User: The target is the bacterial aminoacrylate peracid reductase RutC.

Target sequence: MSTDRRAISSGSKFEKLAGYSRALVDGEWVFVSGTAGHNPDGSISFDPEEQTRQSLRTIARALEEGGASLADIVRLNVYVADRADVMTVSKVLGETFSDPRPTNTTIICGFPVEEIKVEIEVTARKRGQ

Starting minibinder: ERYFAFFFDEAGVLKPYEVLEREDLGDNRRLLILRDREGREADAVVPIDNADPAEPLSLRPRN

Here is the predicted structure of the unmutated complex.
Amino acid sequence: MSTDRRAISSGSKFEKLAGYSRALVDGEWVFVSGTAGHNPDGSISFDPEEQTRQSLRTIARALEEGGASLADIVRLNVYVADRADVMTVSKVLGETFSDPRPTNTTIICGFPVEEIKVEIEVTARKRGQ
Amino acid sequence: ERYFAFFFDEAGVLKPYEVLEREDLGDNRRLLILRDREGREADAVVPIDNADPAEPLSLRPRN
């Protein structure tokens, strides 16, 4: 059995309760759970642009703990509460990712809590040295 | 830029607060000066790295 699968925890009680990890390293792959735009202190901006930027900062931190970076992302899943915010979210993604850009699916959906306007899930593949 | 915090009340219901001010307290703690939907002010102390956003270290009305 391989021993190179490693979980990265946010410290949240909900990881055990709901059976998930902040991120999971499996060989060269790093999977980061859906990440909303909460600041480290738990507050959240009203502005979907800032929620997008903070989500990416939180994702970048989790990737770093897994030995990866935003440049290693190959797949984005983007969840947006209001279709009016899609272009705002997309502009931030365009500023963040350059060629070759990750693949992307963006949908409109409801969230379990009302403050979330955007949530981003990523898959990254660490490149060799 | 408007920021909000959502904290559980005693019944387990998330209640929104607008964050009016932040003040670092040291020891990985931050004070949030808050206003609820009824305009009442409150203080919350949160960890600077708050893994469970809805659970402050303390939440007290200001008056």

Every structure and effect on binding discussed here comes from computation, not experiment.

The first candidate is F6R+E55Y+L59F. In the binder, first-strand F6 rests against target I44, E114 and E115, loop residue E55 pairs with target K13, and fifth-strand L59 makes no lasting contact. Which is predicted to bind more strongly, candidate or start?

Advisor: The candidate appears stronger in the prediction and becomes the baseline. R6 contacts target V113 and forms a salt bridge with E115, Y55 lies against target K13 and F14, and F59 stays off the interface. Charge pairing and aromatic packing may both help, but neither is isolated.

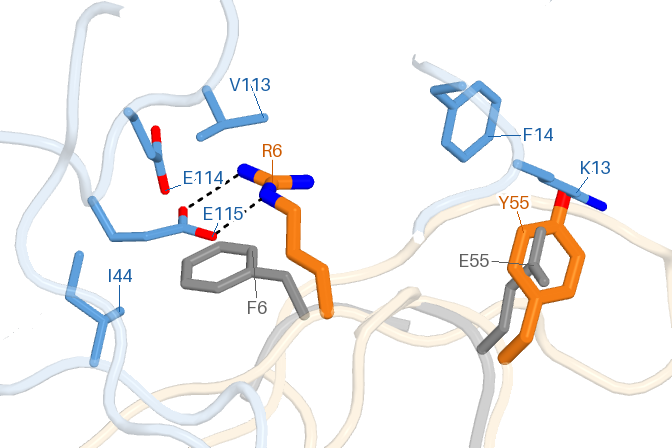
F6R and E55Y near target K13, F14, V113 and E115, with old side chains gray, new ones orange and target residues blue. In every panel, a dashed line is a polar contact in that particular model; some don't hold up in repeat predictions, and the text doesn't count them.

User: Binder loop residue D52 hydrogen-bonds to target S12 and the K13 backbone. Does D52W hurt predicted binding?

Advisor: Yes, severely. W52 lies against target H38 and G42 instead, and the binder's I48 and D49 lose their links to target D41 and R61. The small polar aspartate probably anchors the loop.

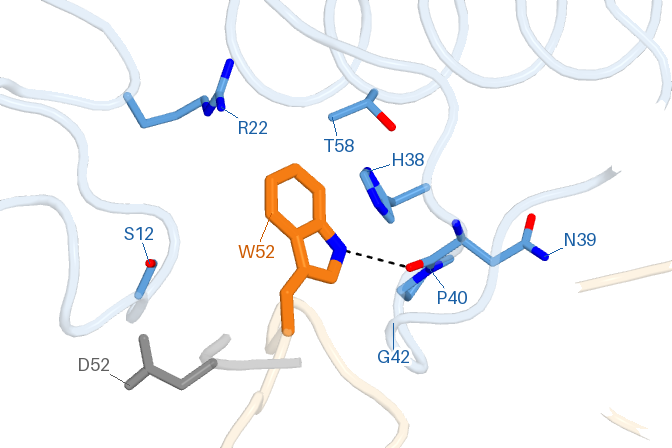
D52W near target S12, H38 and G42.

User: In that loop, D49 forms a salt bridge with target R61. With D49Y as the only difference, would modelled binding stay the same?

Advisor: No, it is predicted to decrease. Y49 only grazes target P40, and neighboring loop contacts rearrange. A neutral ring seems a poor replacement for the charge pair.

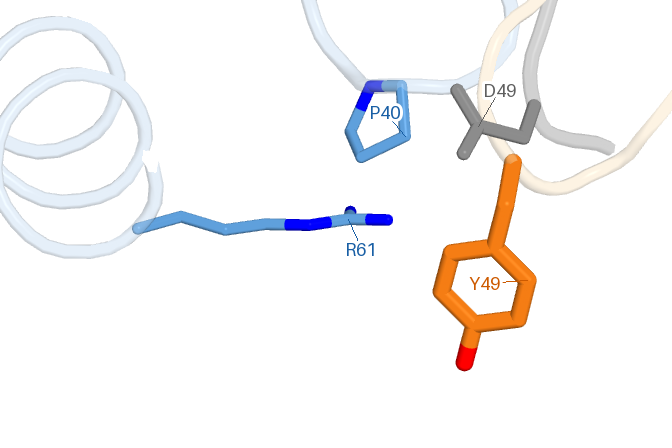
D49Y near target P40 and R61.

User: Binder Y55 sits against target K13 and F14. Is Y55W expected to bind more strongly or more weakly than the baseline?

Advisor: More weakly, by prediction. W55 keeps target K13 but loses F14, suggesting that the larger ring fits this helix less well.

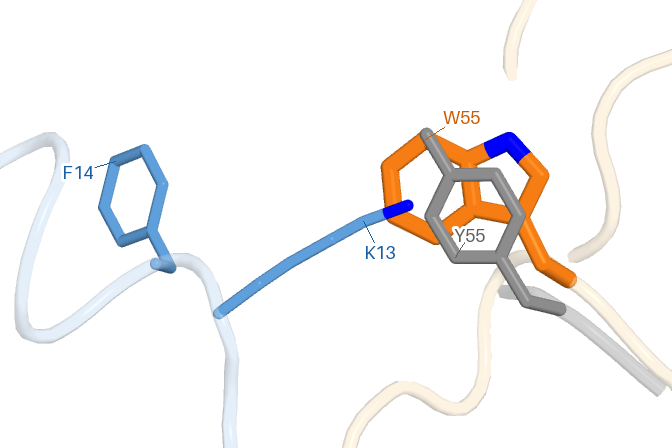
Y55W beside target K13 and F14.

User: Binder R6 touches target V113 and pairs with E115. Which better describes R6Y, a stronger or weaker predicted binder?

Advisor: A weaker one. Y6 contacts target I44, E114 and E115, as the original phenylalanine does. Losing the salt bridge without a better fit may explain the drop.

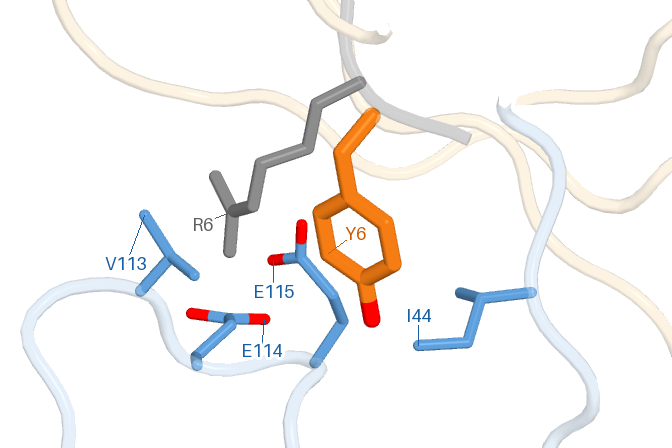
R6Y among target I44, V113, E114 and E115.

User: R30, on the binder's third strand, pairs with target D41. How would R30S change engagement?

Advisor: It weakens predicted engagement. S30 has no stable target contact, presumably because serine lacks both the reach and the charge.

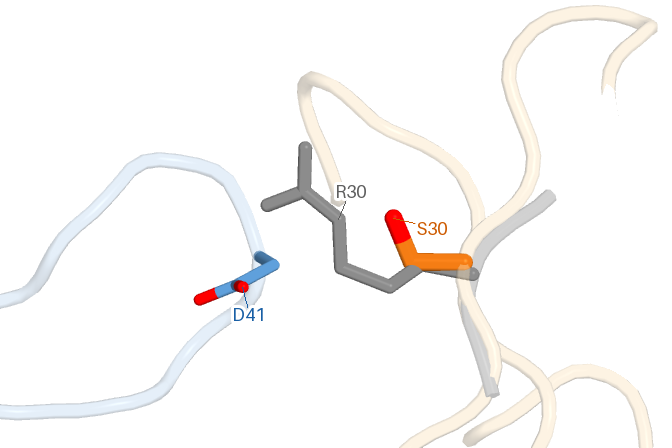
R30S with target D41.

User: D49L replaces the binder aspartate that pairs with target R61. How does it rank against the baseline?

Advisor: The baseline is predicted to bind far more strongly. L49 rests on target P40, but the salt bridge disappears, as does binder D52's hydrogen bond to target S12. Hydrophobic contact apparently cannot replace this polar network.

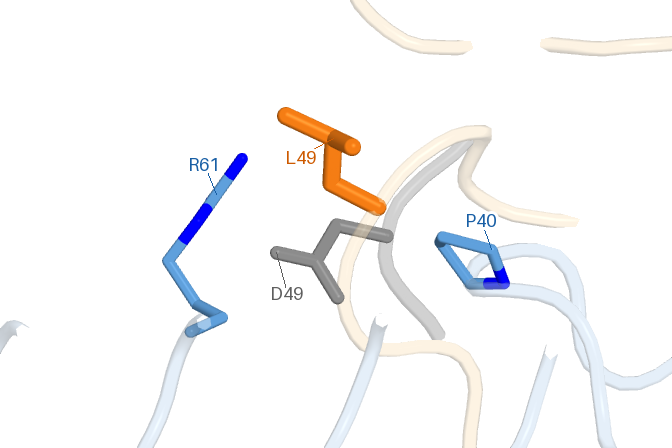
D49L near target P40 and R61.

User: Binder R6 contacts target V113 and E115, loop residue N50 meets target P40 and D41, and D52 bonds to target S12 and K13. Does R6F+N50T+D52L hurt binding?

Advisor: Yes, the predicted loss is large. No reliable bound arrangement emerges, so contacts cannot show which substitution is responsible.

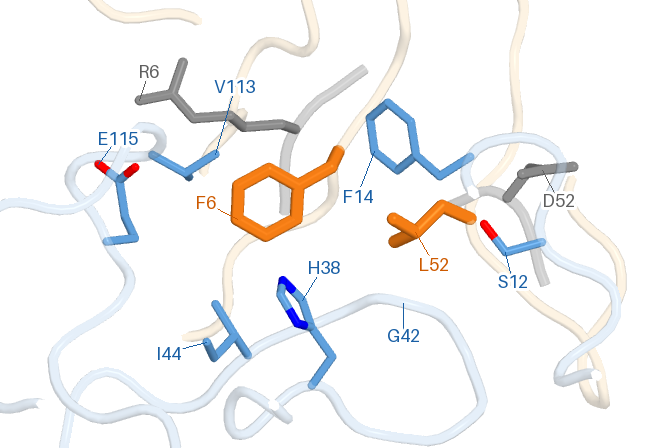
R6F and D52L with target S12, I44, V113 and E115.

User: The binder's terminal E1 hydrogen-bonds to target S45 near the like-charged D47, while R6 contacts target V113 and E115. Would E1R+R6I leave binding the same?

Advisor: No, predicted binding increases, making this the baseline. R1 forms salt bridges with target D47 and E50, and I6 nestles among target I44, V113 and I116. Binder F4, L14 and P16 gain packing, although R37 loses its pairing with target E114. A branched hydrophobic side chain plausibly suits this nonpolar patch, but this comparison cannot divide the credit.

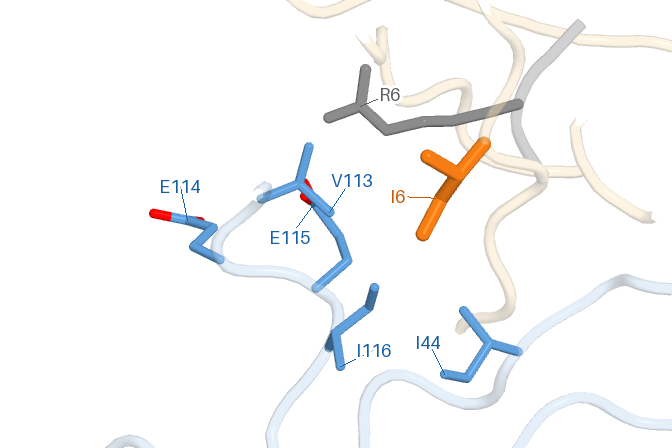
R6I among target I44, V113 and I116.

User: First-strand F4 makes a backbone hydrogen bond with target I44 and touches F46 and E115. Binder N50 bonds to the target backbone at P40 and D41. Is F4I+N50D stronger or weaker than the baseline?

Advisor: Far weaker, by prediction. The binder cannot be placed with confidence, leaving the cause unresolved.

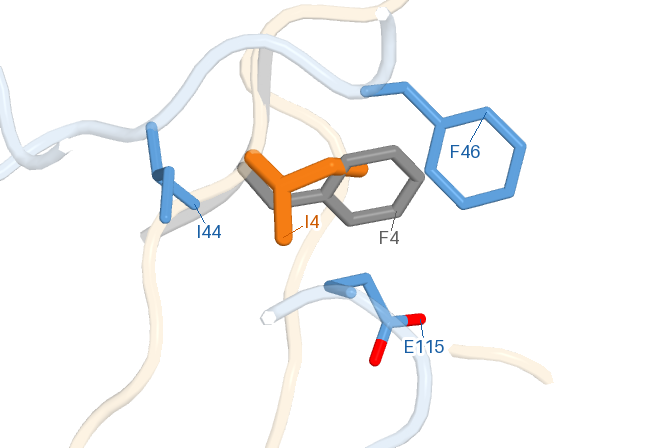
F4I, overlaid on the earlier design's pose, near target I44, F46 and E115.

User: F4I+N50D+A51G changes those same residues plus binder loop residue A51, which touches target G11. Is this better described as a stronger or a weaker binder?

Advisor: A much weaker one in the prediction, again without a dependable pose. Adding glycine does not rescue the pair.

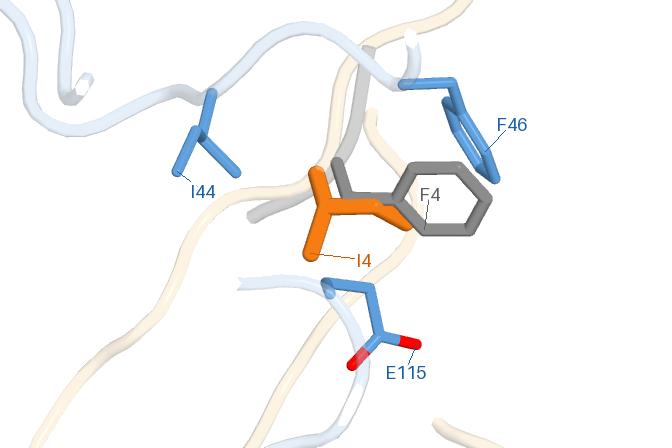
F4I near target I44, F46 and E115.

User: Binder R1 pairs with target D47 and E50. How would R1E change engagement?

Advisor: It strengthens predicted engagement and becomes the baseline. E1 makes no persistent contact, so the contacts do not explain the gain. However, this design differs from the first candidate only by R6I, which isolates isoleucine as an improvement.

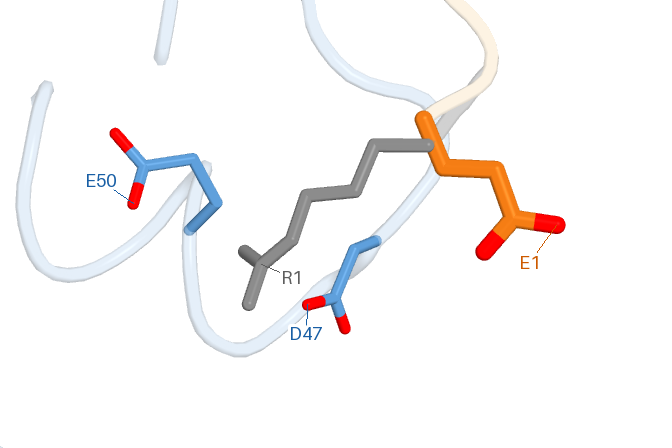
R1E with target D47 and E50.

User: Binder F4 contacts target I44, F46 and E115, A51 meets target P40 and D41, and Y55 touches target K13. Which ranks higher, F4Y+A51P+Y55E or the baseline?

Advisor: The baseline is predicted to bind more strongly. Y4 adds packing against target I44, and E55 pairs with target K13. P51 shifts to target G11 and S12, losing the backbone bond to P40, perhaps because proline has no amide hydrogen. Binder I6 also loses target I116. No single substitution can be blamed.

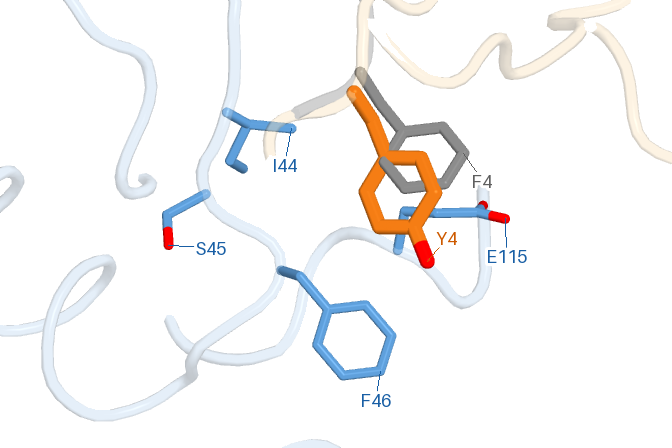
F4Y near target I44, S45, F46 and E115.

User: Binder Y3, on the first strand, lies against target I44 and S45, while third-strand L32 just brushes target D41. Does Y3T+L32R hurt binding?

Advisor: Yes, predicted binding falls sharply. T3 keeps only target S45. R32 gains a salt bridge with target D41, but binder F8 loses target F14 and binder D49 loses target R61. Either the missing ring or the added arginine could be responsible.

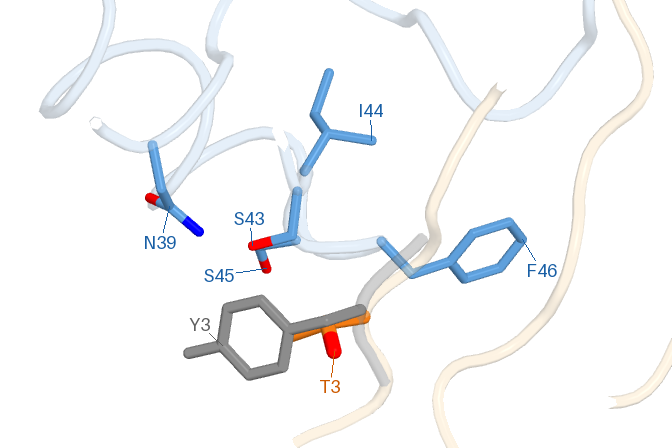
Y3T near target I44 and S45.

User: Binder F4 bonds to target I44's backbone and rests against F46 and E115. With F4Y alone, would binding stay the same?

Advisor: No, it is expected to decrease. Y4 retains those contacts and adds packing on target I44, so the contacts offer no clear explanation. Its hydroxyl may be costly to bury.

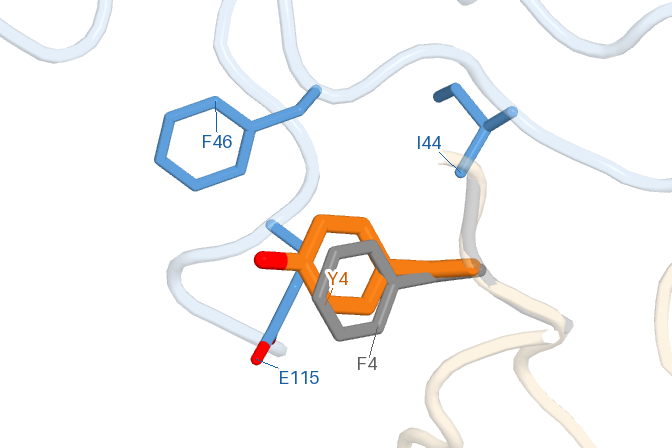
F4Y beside target I44, F46 and E115.

User: The binder's second-strand R22 hydrogen-bonds to target S43, and D49 pairs with target R61. Is R22I+D49N stronger or weaker than the baseline?

Advisor: Much weaker in the prediction, with no trustworthy pose. That agrees with the other D49 substitutions, although R22I may also contribute.

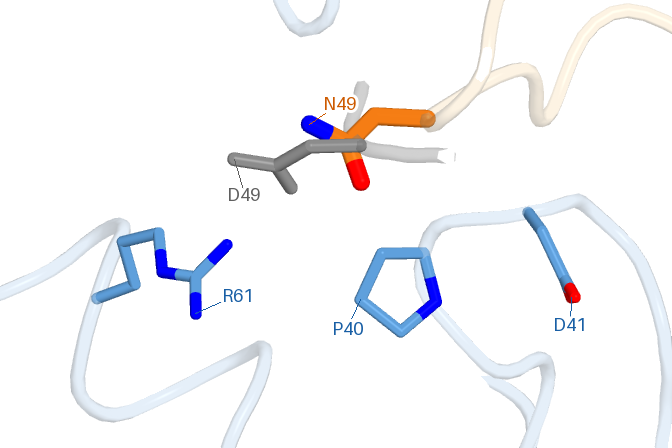
D49N near target P40, D41 and R61.

User: F4M+D52S replaces the binder's ring against target F46 and E115 and its aspartate bonded to target S12 and K13. Which describes it better, stronger or weaker?

Advisor: A far weaker predicted binder. Its placement is too uncertain to read contacts from, and the two effects cannot be separated.

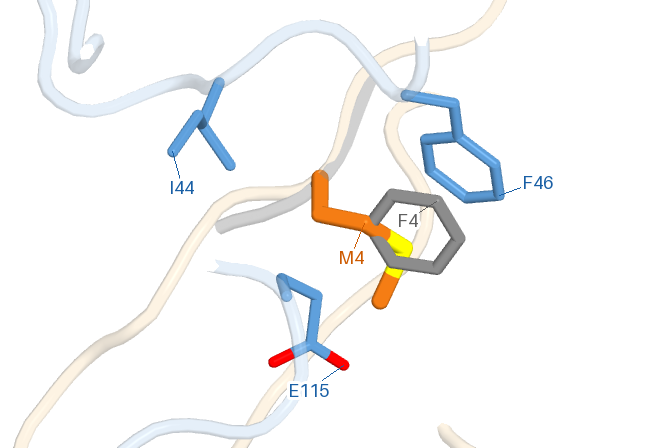
F4M near target I44, F46 and E115.

User: Which design comes out best, and what does this target want from a binder?

Advisor: The best is the baseline reached with R1E: ERYFAIFFDEAGVLKPYEVLEREDLGDNRRLLILRDREGREADAVVPIDNADPAYPLSFRPRN

It carries F6I+E55Y+L59F relative to the start and is predicted to bind far better, with a confidently modelled interface.

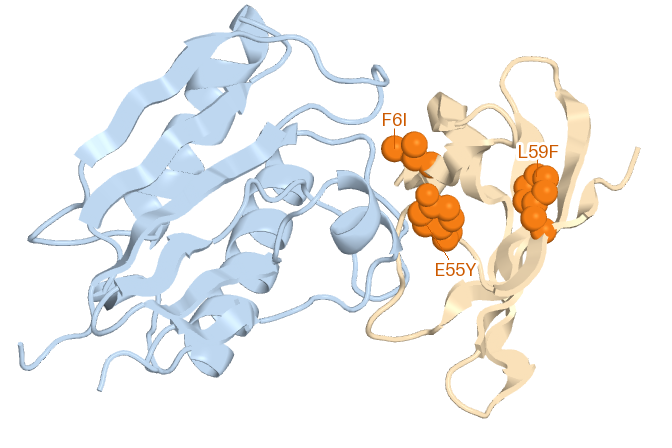
The final complex, with the target pale blue, the binder pale orange and side chains that differ from the start as orange spheres.

The predictions favor a first strand that pairs its backbone with target I44 and F46. On it, they prefer isoleucine at position 6, against target I44, V113 and I116, and phenylalanine over tyrosine at position 4. Keeping Y3 looks prudent, though it is only changed in combination.

They also favor polar anchors on the binder: D49 for target R61, D52 for target S12 and the K13 backbone, and R30 for target D41. At binder position 55, beside target K13, tyrosine is preferred to tryptophan.

They disfavor large hydrophobic replacements for either loop aspartate, and shortening R30 to serine. Extra salt bridges are no guarantee of improvement, since binder position 1 fares better as an unengaged glutamate than as a paired arginine.